# Side-chain changes in an antibody Fv modelled against a bacterial translation initiation factor

A threonine on one strand of the target, a bacterial translation initiation factor, lay where the first and third heavy-chain loops of the starting antibody Fv met. Around it, the site comprised an acidic N-terminal segment, a hydrophobic patch and the faces of two helices.

Target sequence: MHPGEDDVAGDEVIRVRRETKGRGGKTVTTVSGVPLAGEELRMLASELKRRCGTGGTEKDGVIEVQGDHRETIVAELSRRGFTAKLAGG

Starting Fv: VH: QVQLQQSGPEVVKPGASVKMSCKASGYTLTELPFHWVRQKPGQGLDWIGYIIMADGIKDYDEKFKGKATLTSDTSTSTAYMELSSLRSEDTAVYYCARVGMKGAIMTGLAYWGQGTLVTVSS VL: DIVMTQSPDSLAVSLGERVTMNCKSSQSLLSPILKQNALAWYQQKPGQSPKLLIYWASNRASGVPDRFSGSGSGTDFTLTISSVQAEDVAVYYCQQFRDGYTFGGGTKLEIK

A model of the two together, with the target as the first chain:
Amino acid sequence: MHPGEDDVAGDEVIRVRRETKGRGGKTVTTVSGVPLAGEELRMLASELKRRCGTGGTEKDGVIEVQGDHRETIVAELSRRGFTAKLAGG
Amino acid sequence: QVQLQQSGPEVVKPGASVKMSCKASGYTLTELPFHWVRQKPGQGLDWIGYIIMADGIKDYDEKFKGKATLTSDTSTSTAYMELSSLRSEDTAVYYCARVGMKGAIMTGLAYWGQGTLVTVSS
Amino acid sequence: DIVMTQSPDSLAVSLGERVTMNCKSSQSLLSPILKQNALAWYQQKPGQSPKLLIYWASNRASGVPDRFSGSGSGTDFTLTISSVQAEDVAVYYCQQFRDGYTFGGGTKLEIK
Repeated sequence: MHPGEDDVAGDEVIRVRRETKGRGGKTVTTVSGVPLAGEELRMLASELKRRCGTGGTEKDGVIEVQGDHRETIVAELSRRGFTAKLAGG
Repeated sequence: QVQLQQSGPEVVKPGASVKMSCKASGYTLTELPFHWVRQKPGQGLDWIGYIIMADGIKDYDEKFKGKATLTSDTSTSTAYMELSSLRSEDTAVYYCARVGMKGAIMTGLAYWGQGTLVTVSS
Repeated sequence: DIVMTQSPDSLAVSLGERVTMNCKSSQSLLSPILKQNALAWYQQKPGQSPKLLIYWASNRASGVPDRFSGSGSGTDFTLTISSVQAEDVAVYYCQQFRDGYTFGGGTKLEIK
């Protein structure tokens, strides 16, 4: 890919995925590929959890939010200047 | 080269609805937000909302909720906006625009359609 | 809601002059997460669609001449054209995207 305003590197794509976690089959939304680390990533995680009104964790660069909040999370990422792909189902 | 081709001008009476289109061609990243912006005659730019074509995720400015409805057809890379209950003050040029990106960060509204003029007259 | 105020409403300058125009927001546009200001500038020439000039307050978009520059942070932002050319006749809009999407009222640039 070359010209214009687009410059997408493969592993730099944020992915927002609905997943099932644990024996109970609880739905979570994961956010991976975020180009942040440390304090900034924790801040984003906190804001996503607050917007979704639920709990979650952050570990190894992946934000996990309880429930299926893909639409809210993509909207919130977009509001903060990030682009993201829905992944999974 | 990304191009956004919008549907032609519309002349309608008060109370009518209109549905306009924005077809993306070239390398289209349908996972990116496609925005809609209003410009009334002689006035500035006014944000309406966006839709992500690939999954239909959308958001609206509060004053356009209930007035504008955003939909899309990913198979044709086309976003749609329907405006309902039109009044004379809805006469405007309506633009679609797609964000650009560097990595996972948006660069602003990098690609613009040519605009669709909607005229509401009695 | 974040209010965007541009000044001046219009200005007329001679070719080759340095031009500045201002954009003020009612709230800080600084993203503490990205450490950048969520502000863009657009140019709209007569009869044309808007064109992105500057994103994240100071980054020039692809193909934009280097006579255009953006600066500022927080609530106060400036677009500068170091040497105005005839093709720069346009209305210039700022836009915040920190919370929602809001355009300023525009600054009209003319050549006298």

All structures and outcomes described here were computed predictions, and none was confirmed by experiment. Binder residues are labelled heavy or light, and numbering runs sequentially along each chain rather than following an antibody scheme. Each variant was compared with the parent sequence, the best design at that point, and its changes were carried forward only where stated.

## Heavy Y27F

Heavy Y27F led to a loss of predicted affinity. The CDR-H1 tyrosine had rested against target D6, and with phenylalanine the complex could not be modelled reliably. The missing hydroxyl may have suited these acidic surroundings, although it had made no identified hydrogen bond to the target.

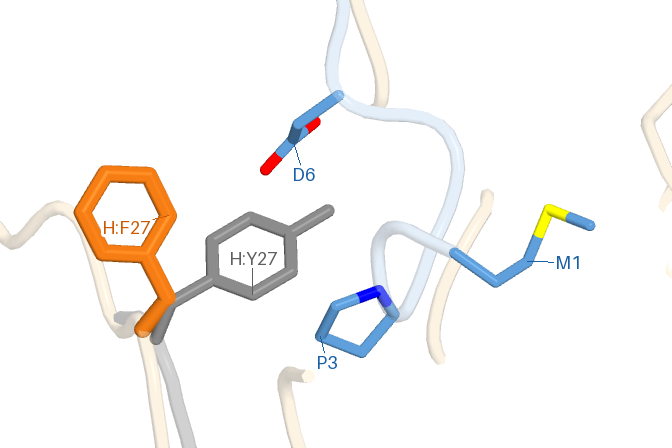
Heavy Y27F near target M1, P3 and D6, with the old side chain gray, the new one orange and target residues blue. Dashes in these pictures mark polar contacts in a single prediction; some don't hold up in repeat predictions, and the text doesn't count them.

## Heavy I57F, M101Y and A104H

Following heavy I57F, M101Y and A104H, the complex showed impaired predicted binding. Heavy I57 had contacted target E71, V74 and L86. In CDR-H3, M101 had lain against target D6, V8 and T83, and A104 against target I14 and P35. No dependable binding mode emerged, perhaps because the new rings crowded the interface, but no single change could be blamed.

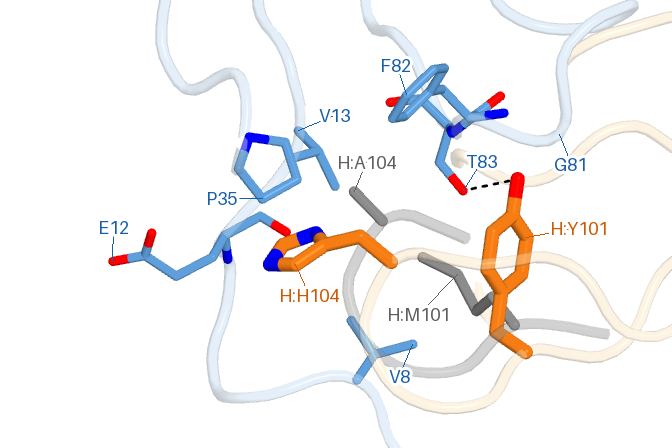
Heavy M101Y and A104H among target V8, E12, V13, P35, F82 and T83.

## Light S62G

Light S62G, in short, likely made no difference to predicted binding. This CDR-L2 position hydrogen-bonded to target E5 through its backbone, which glycine did too.

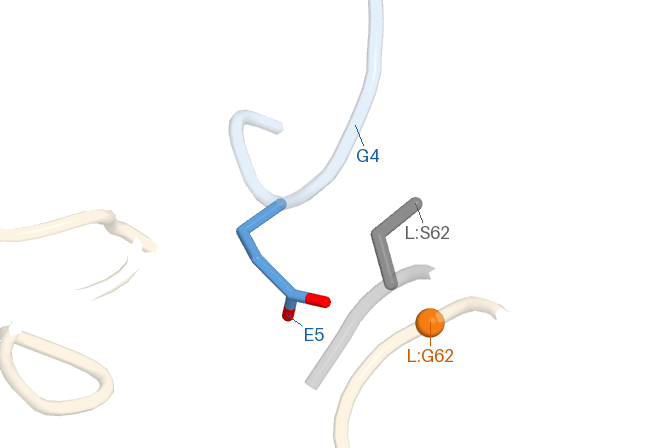
Light S62G beside target G4 and E5.

## Heavy M106P

Where heavy M106P was made, the computed affinity slipped. The CDR-H3 methionine had touched target G81 and T83 and shared a backbone hydrogen bond with G81. Proline lacks an amide hydrogen and restricts the backbone, either of which could explain why the variant's placement became uncertain.

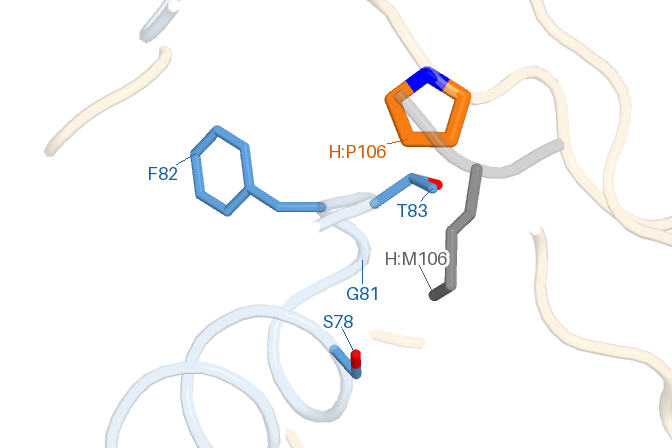
Heavy M106P with target S78, G81, F82 and T83.

## Heavy M101S

Heavy M101S brought a gain in predicted affinity. Methionine had contacted target D6, D7, V8 and T83, whereas serine engaged only T83, now with a hydrogen bond. A small hydroxyl-bearing side chain plausibly made a better partner for the threonine.

Elsewhere, heavy D55 and A104 gained hydrogen bonds to the backbones of target L86 and E12, respectively. Heavy R98 moved its salt bridge from target D6 to D7, and light S62 lost its bond to target E5. This variant became the parent sequence.

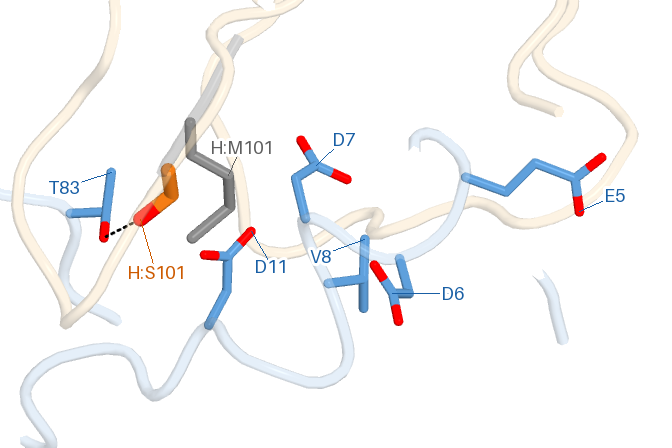
Heavy M101S with target E5 to V8, D11 and T83.

## Heavy Y111F

After heavy Y111F, modelled binding was essentially unchanged. The ring at the end of CDR-H3 exchanged contact with target D7 for contact with D6, suggesting that its hydroxyl was dispensable in this background.

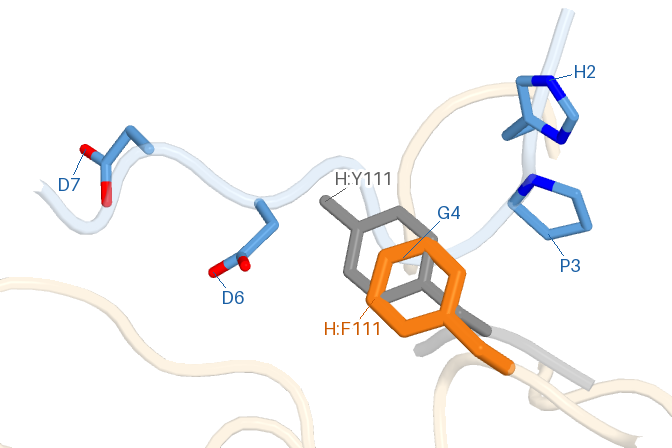
Heavy Y111F near target G4, D6 and D7.

## Light D99E

The prediction for light D99E was little or no change in binding. The CDR-L3 aspartate had formed a salt bridge with target R79, while the longer glutamate held no lasting contact. That ion pair apparently contributed little.

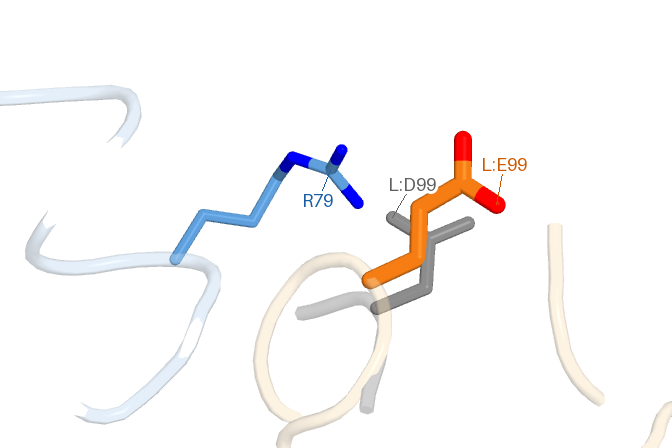
Light D99E and target R79.

## Heavy G100D

With heavy G100D, the expected affinity fell. The CDR-H3 glycine had only grazed target D7 and T83. Aspartate found no stable partner, and the salt bridge from heavy R98 to target D7 disappeared. Repulsion from the acidic segment was a reasonable explanation, as was the loss of glycine's flexibility.

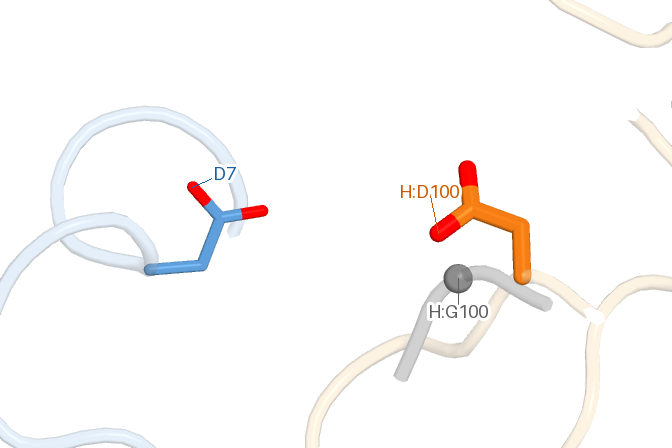
Heavy G100D beside target D7.

## Heavy I105Y

Heavy I105Y produced a large loss of predicted affinity. This CDR-H3 isoleucine had sat against target P35 and F82, and the tyrosine variant could not be placed with confidence. The hydrophobic patch may have had little room for a longer side chain with a polar tip.

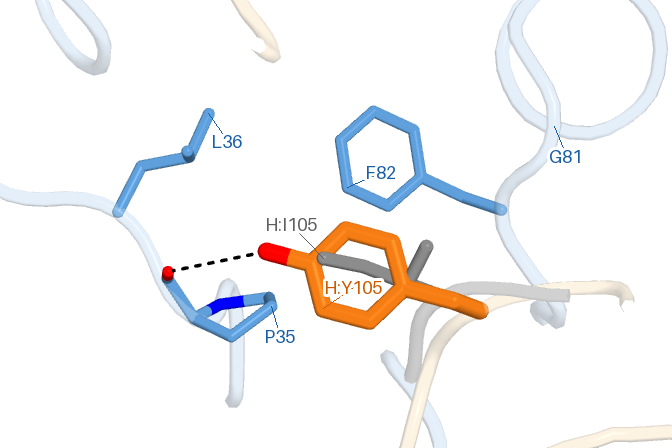
Heavy I105Y among target P35, L36, G81 and F82.

## Heavy Y27A

Following heavy Y27A, the complex showed weaker modelled binding. Tyrosine had brushed target V8 and A9, and alanine made no persistent contact. Heavy S101 also lost its hydrogen bond and packing with target T83. Since phenylalanine had fared poorly too, the whole tyrosine may have helped position the neighbouring loops.

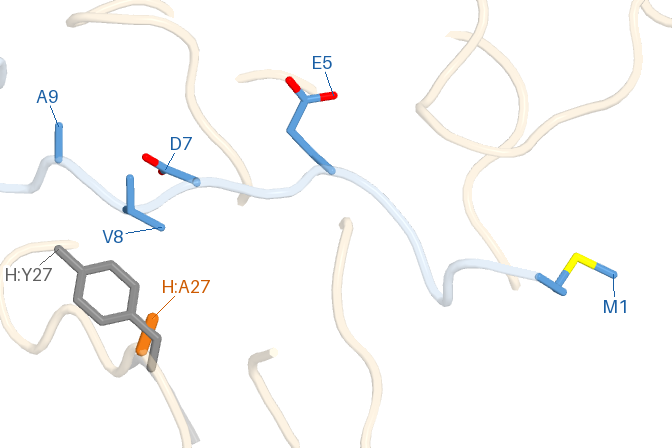
Heavy Y27A with target M1, E5, D7, V8 and A9.

## Heavy Y111M

For heavy Y111M, the prediction was poorer binding. Tyrosine had leaned on target D7, whereas methionine scarcely reached target E5. Given that phenylalanine was tolerated, the position appeared to prefer an aromatic ring to a flexible chain.

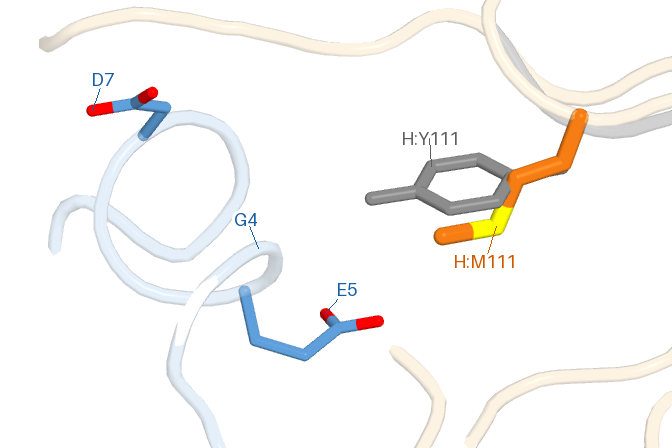
Heavy Y111M near target G4, E5 and D7.

## Heavy Y27R, S101Q and M106Y

Where heavy Y27R, S101Q and M106Y were combined, computed affinity dropped sharply. Heavy Y27 had skimmed target V8 and A9, heavy S101 had hydrogen-bonded to target T83, and heavy M106 had engaged target G81. The variant gave no trustworthy complex. Losing the serine hydroxyl or crowding CDR-H3 could have contributed, but the effects were inseparable.

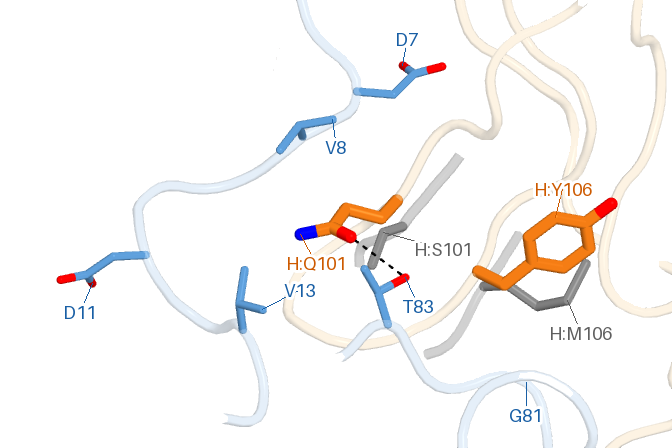
Heavy S101Q and M106Y with target D7, V8, V13, G81 and T83.

## Heavy I52V

Heavy I52V resulted in lower predicted affinity. The CDR-H2 isoleucine had made only glancing contact with target V74, S78 and A84, yet removing one carbon left the binding mode unresolved. Such faint contacts did not explain the result.

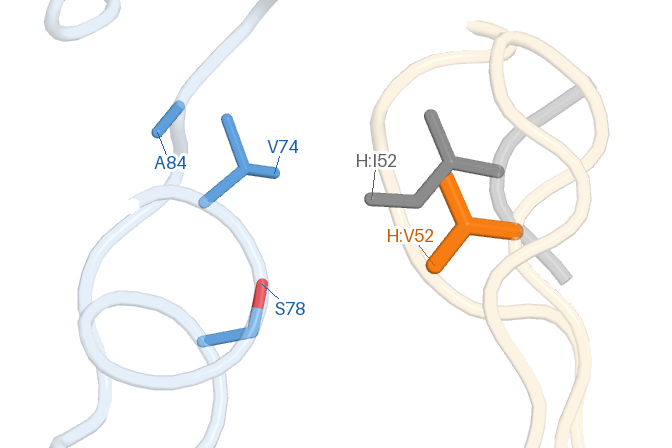
Heavy I52V with target V74, S78 and A84.

## Heavy V99F with light I33R and W56Q

After heavy V99F, light I33R and light W56Q, predicted binding was severely impaired. Heavy V99 had lightly touched target T83, light W56 had rested on target G81, and light I33 in CDR-L1 had nestled among target L36, E40, M43 and L44. No reliable arrangement was found. Arginine seemed ill suited to that largely hydrophobic surface, although it was never tested alone.

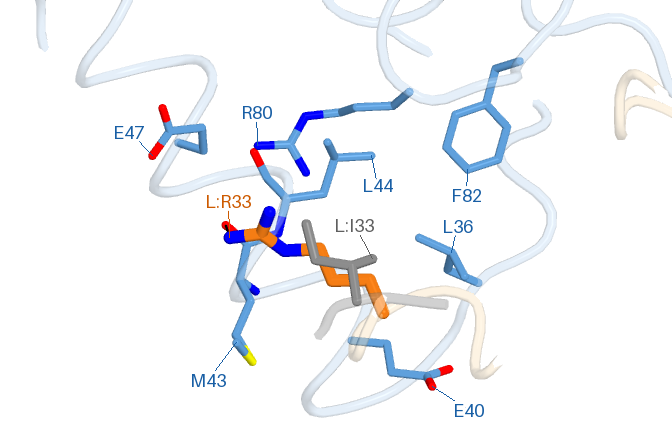
Light I33R among target L36, E40, M43, L44 and F82.

## Heavy E31Y and V99T with light Q36K

Heavy E31Y, heavy V99T and light Q36K together were predicted to improve binding. In CDR-H1, heavy E31 had formed a salt bridge with target K85. Tyrosine gave this up and spread across target V13, T83 and K85. Heavy T99 lost the valine's faint contact with target T83, and light position 36 had no steady target contact before or after.

Heavy M106 gained packing against target S78 and F82, and heavy K102 bonded to the backbone of target E5. In exchange, heavy D55 lost its hydrogen bond to target L86, heavy I57 its contact with that leucine, and heavy S101 its packing against target T83. The broad tyrosine contact was the most visible explanation, but no variant isolated it. All three changes entered the parent sequence.

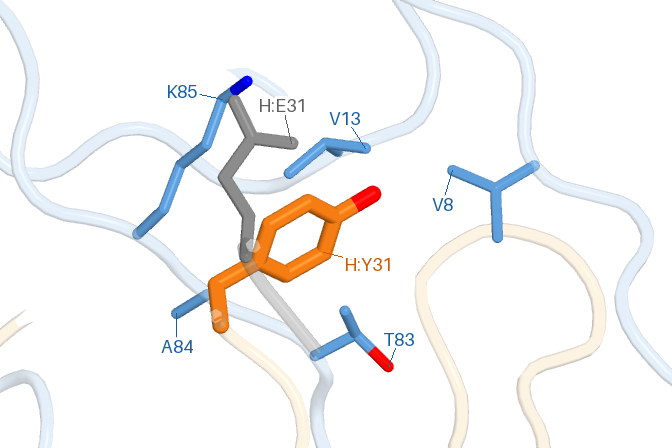
Heavy E31Y with target V8, V13, T83, A84 and K85.

## Heavy A104Y

With heavy A104Y, modelled affinity fell steeply. Tyrosine kept alanine's contacts with target I14 and P35 and its backbone bond to target T83, and also reached target E12. Heavy I57 regained target L86 and light Y101 bonded to the backbone of target S78, while heavy K102 lost its bond to target E5. These contacts did not account for so large a decline, though the bulky ring may have strained a close fit.

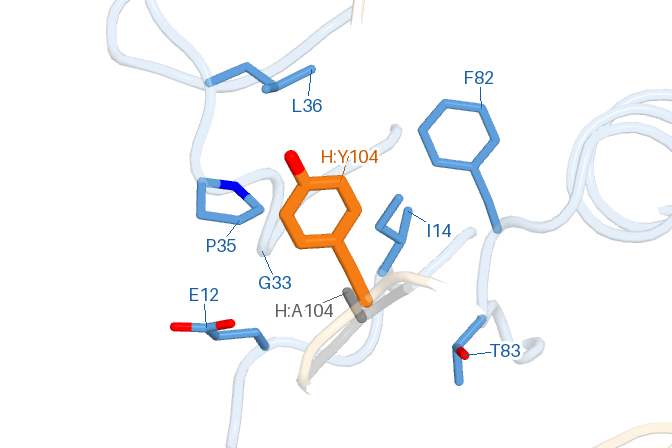
Heavy A104Y among target E12, I14, P35 and T83.

## Heavy P33Q

Heavy P33Q yielded a gain in predicted affinity. The CDR-H1 proline had made no consistent target contact, whereas glutamine hydrogen-bonded to the backbone of target S78. Its long amide side chain probably supplied a donor that proline lacked, and removing the ring may also have relaxed the loop.

Heavy S101 gained a backbone bond with target E5, heavy K102 shifted its bond from target E5 to G4, and heavy A104 added contact with target V13. The change was kept in the parent sequence.

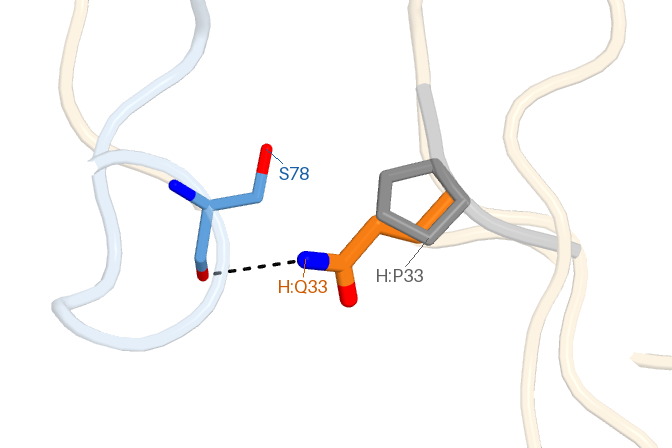
Heavy P33Q and target S78.

## Heavy I57F, I105T and A110Q

Following heavy I57F, I105T and A110Q, the complex showed much weaker predicted binding. Heavy position 57 left target E71, V74 and A75 for R79. Heavy T105 lost target P35 and only skimmed G81, F82 and T83, while heavy Q110 gave up alanine's contact with target E5. Packing of heavy M106, light K35 and light S62 against target F82, E40 and G4, respectively, also vanished. The Fv appeared to have shifted as a whole, with no one change demonstrably responsible.

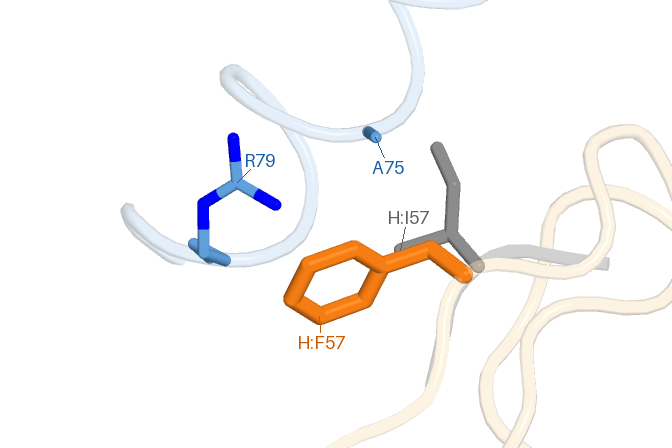
Heavy I57F near target A75 and R79, with the old binder laid onto the new pose.

## The resulting design and the target's preferences

The best design carried heavy E31Y, P33Q, V99T and M101S with light Q36K. Its predicted binding was far better than that of the starting Fv, and its interface was modelled with moderate confidence.

Final Fv: VH: QVQLQQSGPEVVKPGASVKMSCKASGYTLTYLQFHWVRQKPGQGLDWIGYIIMADGIKDYDEKFKGKATLTSDTSTSTAYMELSSLRSEDTAVYYCARTGSKGAIMTGLAYWGQGTLVTVSS VL: DIVMTQSPDSLAVSLGERVTMNCKSSQSLLSPILKKNALAWYQQKPGQSPKLLIYWASNRASGVPDRFSGSGSGTDFTLTISSVQAEDVAVYYCQQFRDGYTFGGGTKLEIK

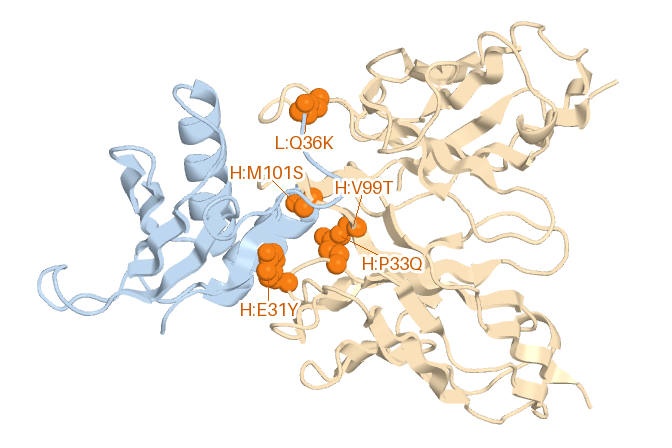
The whole final complex, with the target pale blue, the binder pale orange and side chains that differ from the start as orange spheres.

CDR-H3 carried the centre of the interface, pairing its backbone with target E5, D7, E12, G81 and T83. Here the predictions favored small residues at heavy 100, 101 and 104 (glycine, serine and alanine), followed by the hydrophobic I105 and M106 against target P35 and F82. Beside the acidic segment, heavy R98 supplied a positive charge, and heavy 111 did best with an aromatic ring.

Around this centre, the predictions favored tyrosine at heavy 27, a hydrogen-bonding glutamine at heavy 33 and isoleucine at heavy 52. Support for heavy Y31 over the target strand, and for heavy I57 and light I33 against the helices, came only from combined changes. Light 62 and 99 tolerated conservative replacements. On this evidence, the changes to avoid were bulky rings at heavy 104 or 105, an acidic residue at heavy 100, proline at heavy 106, and trimming heavy Y27 or I52 merely because their target contacts looked slight.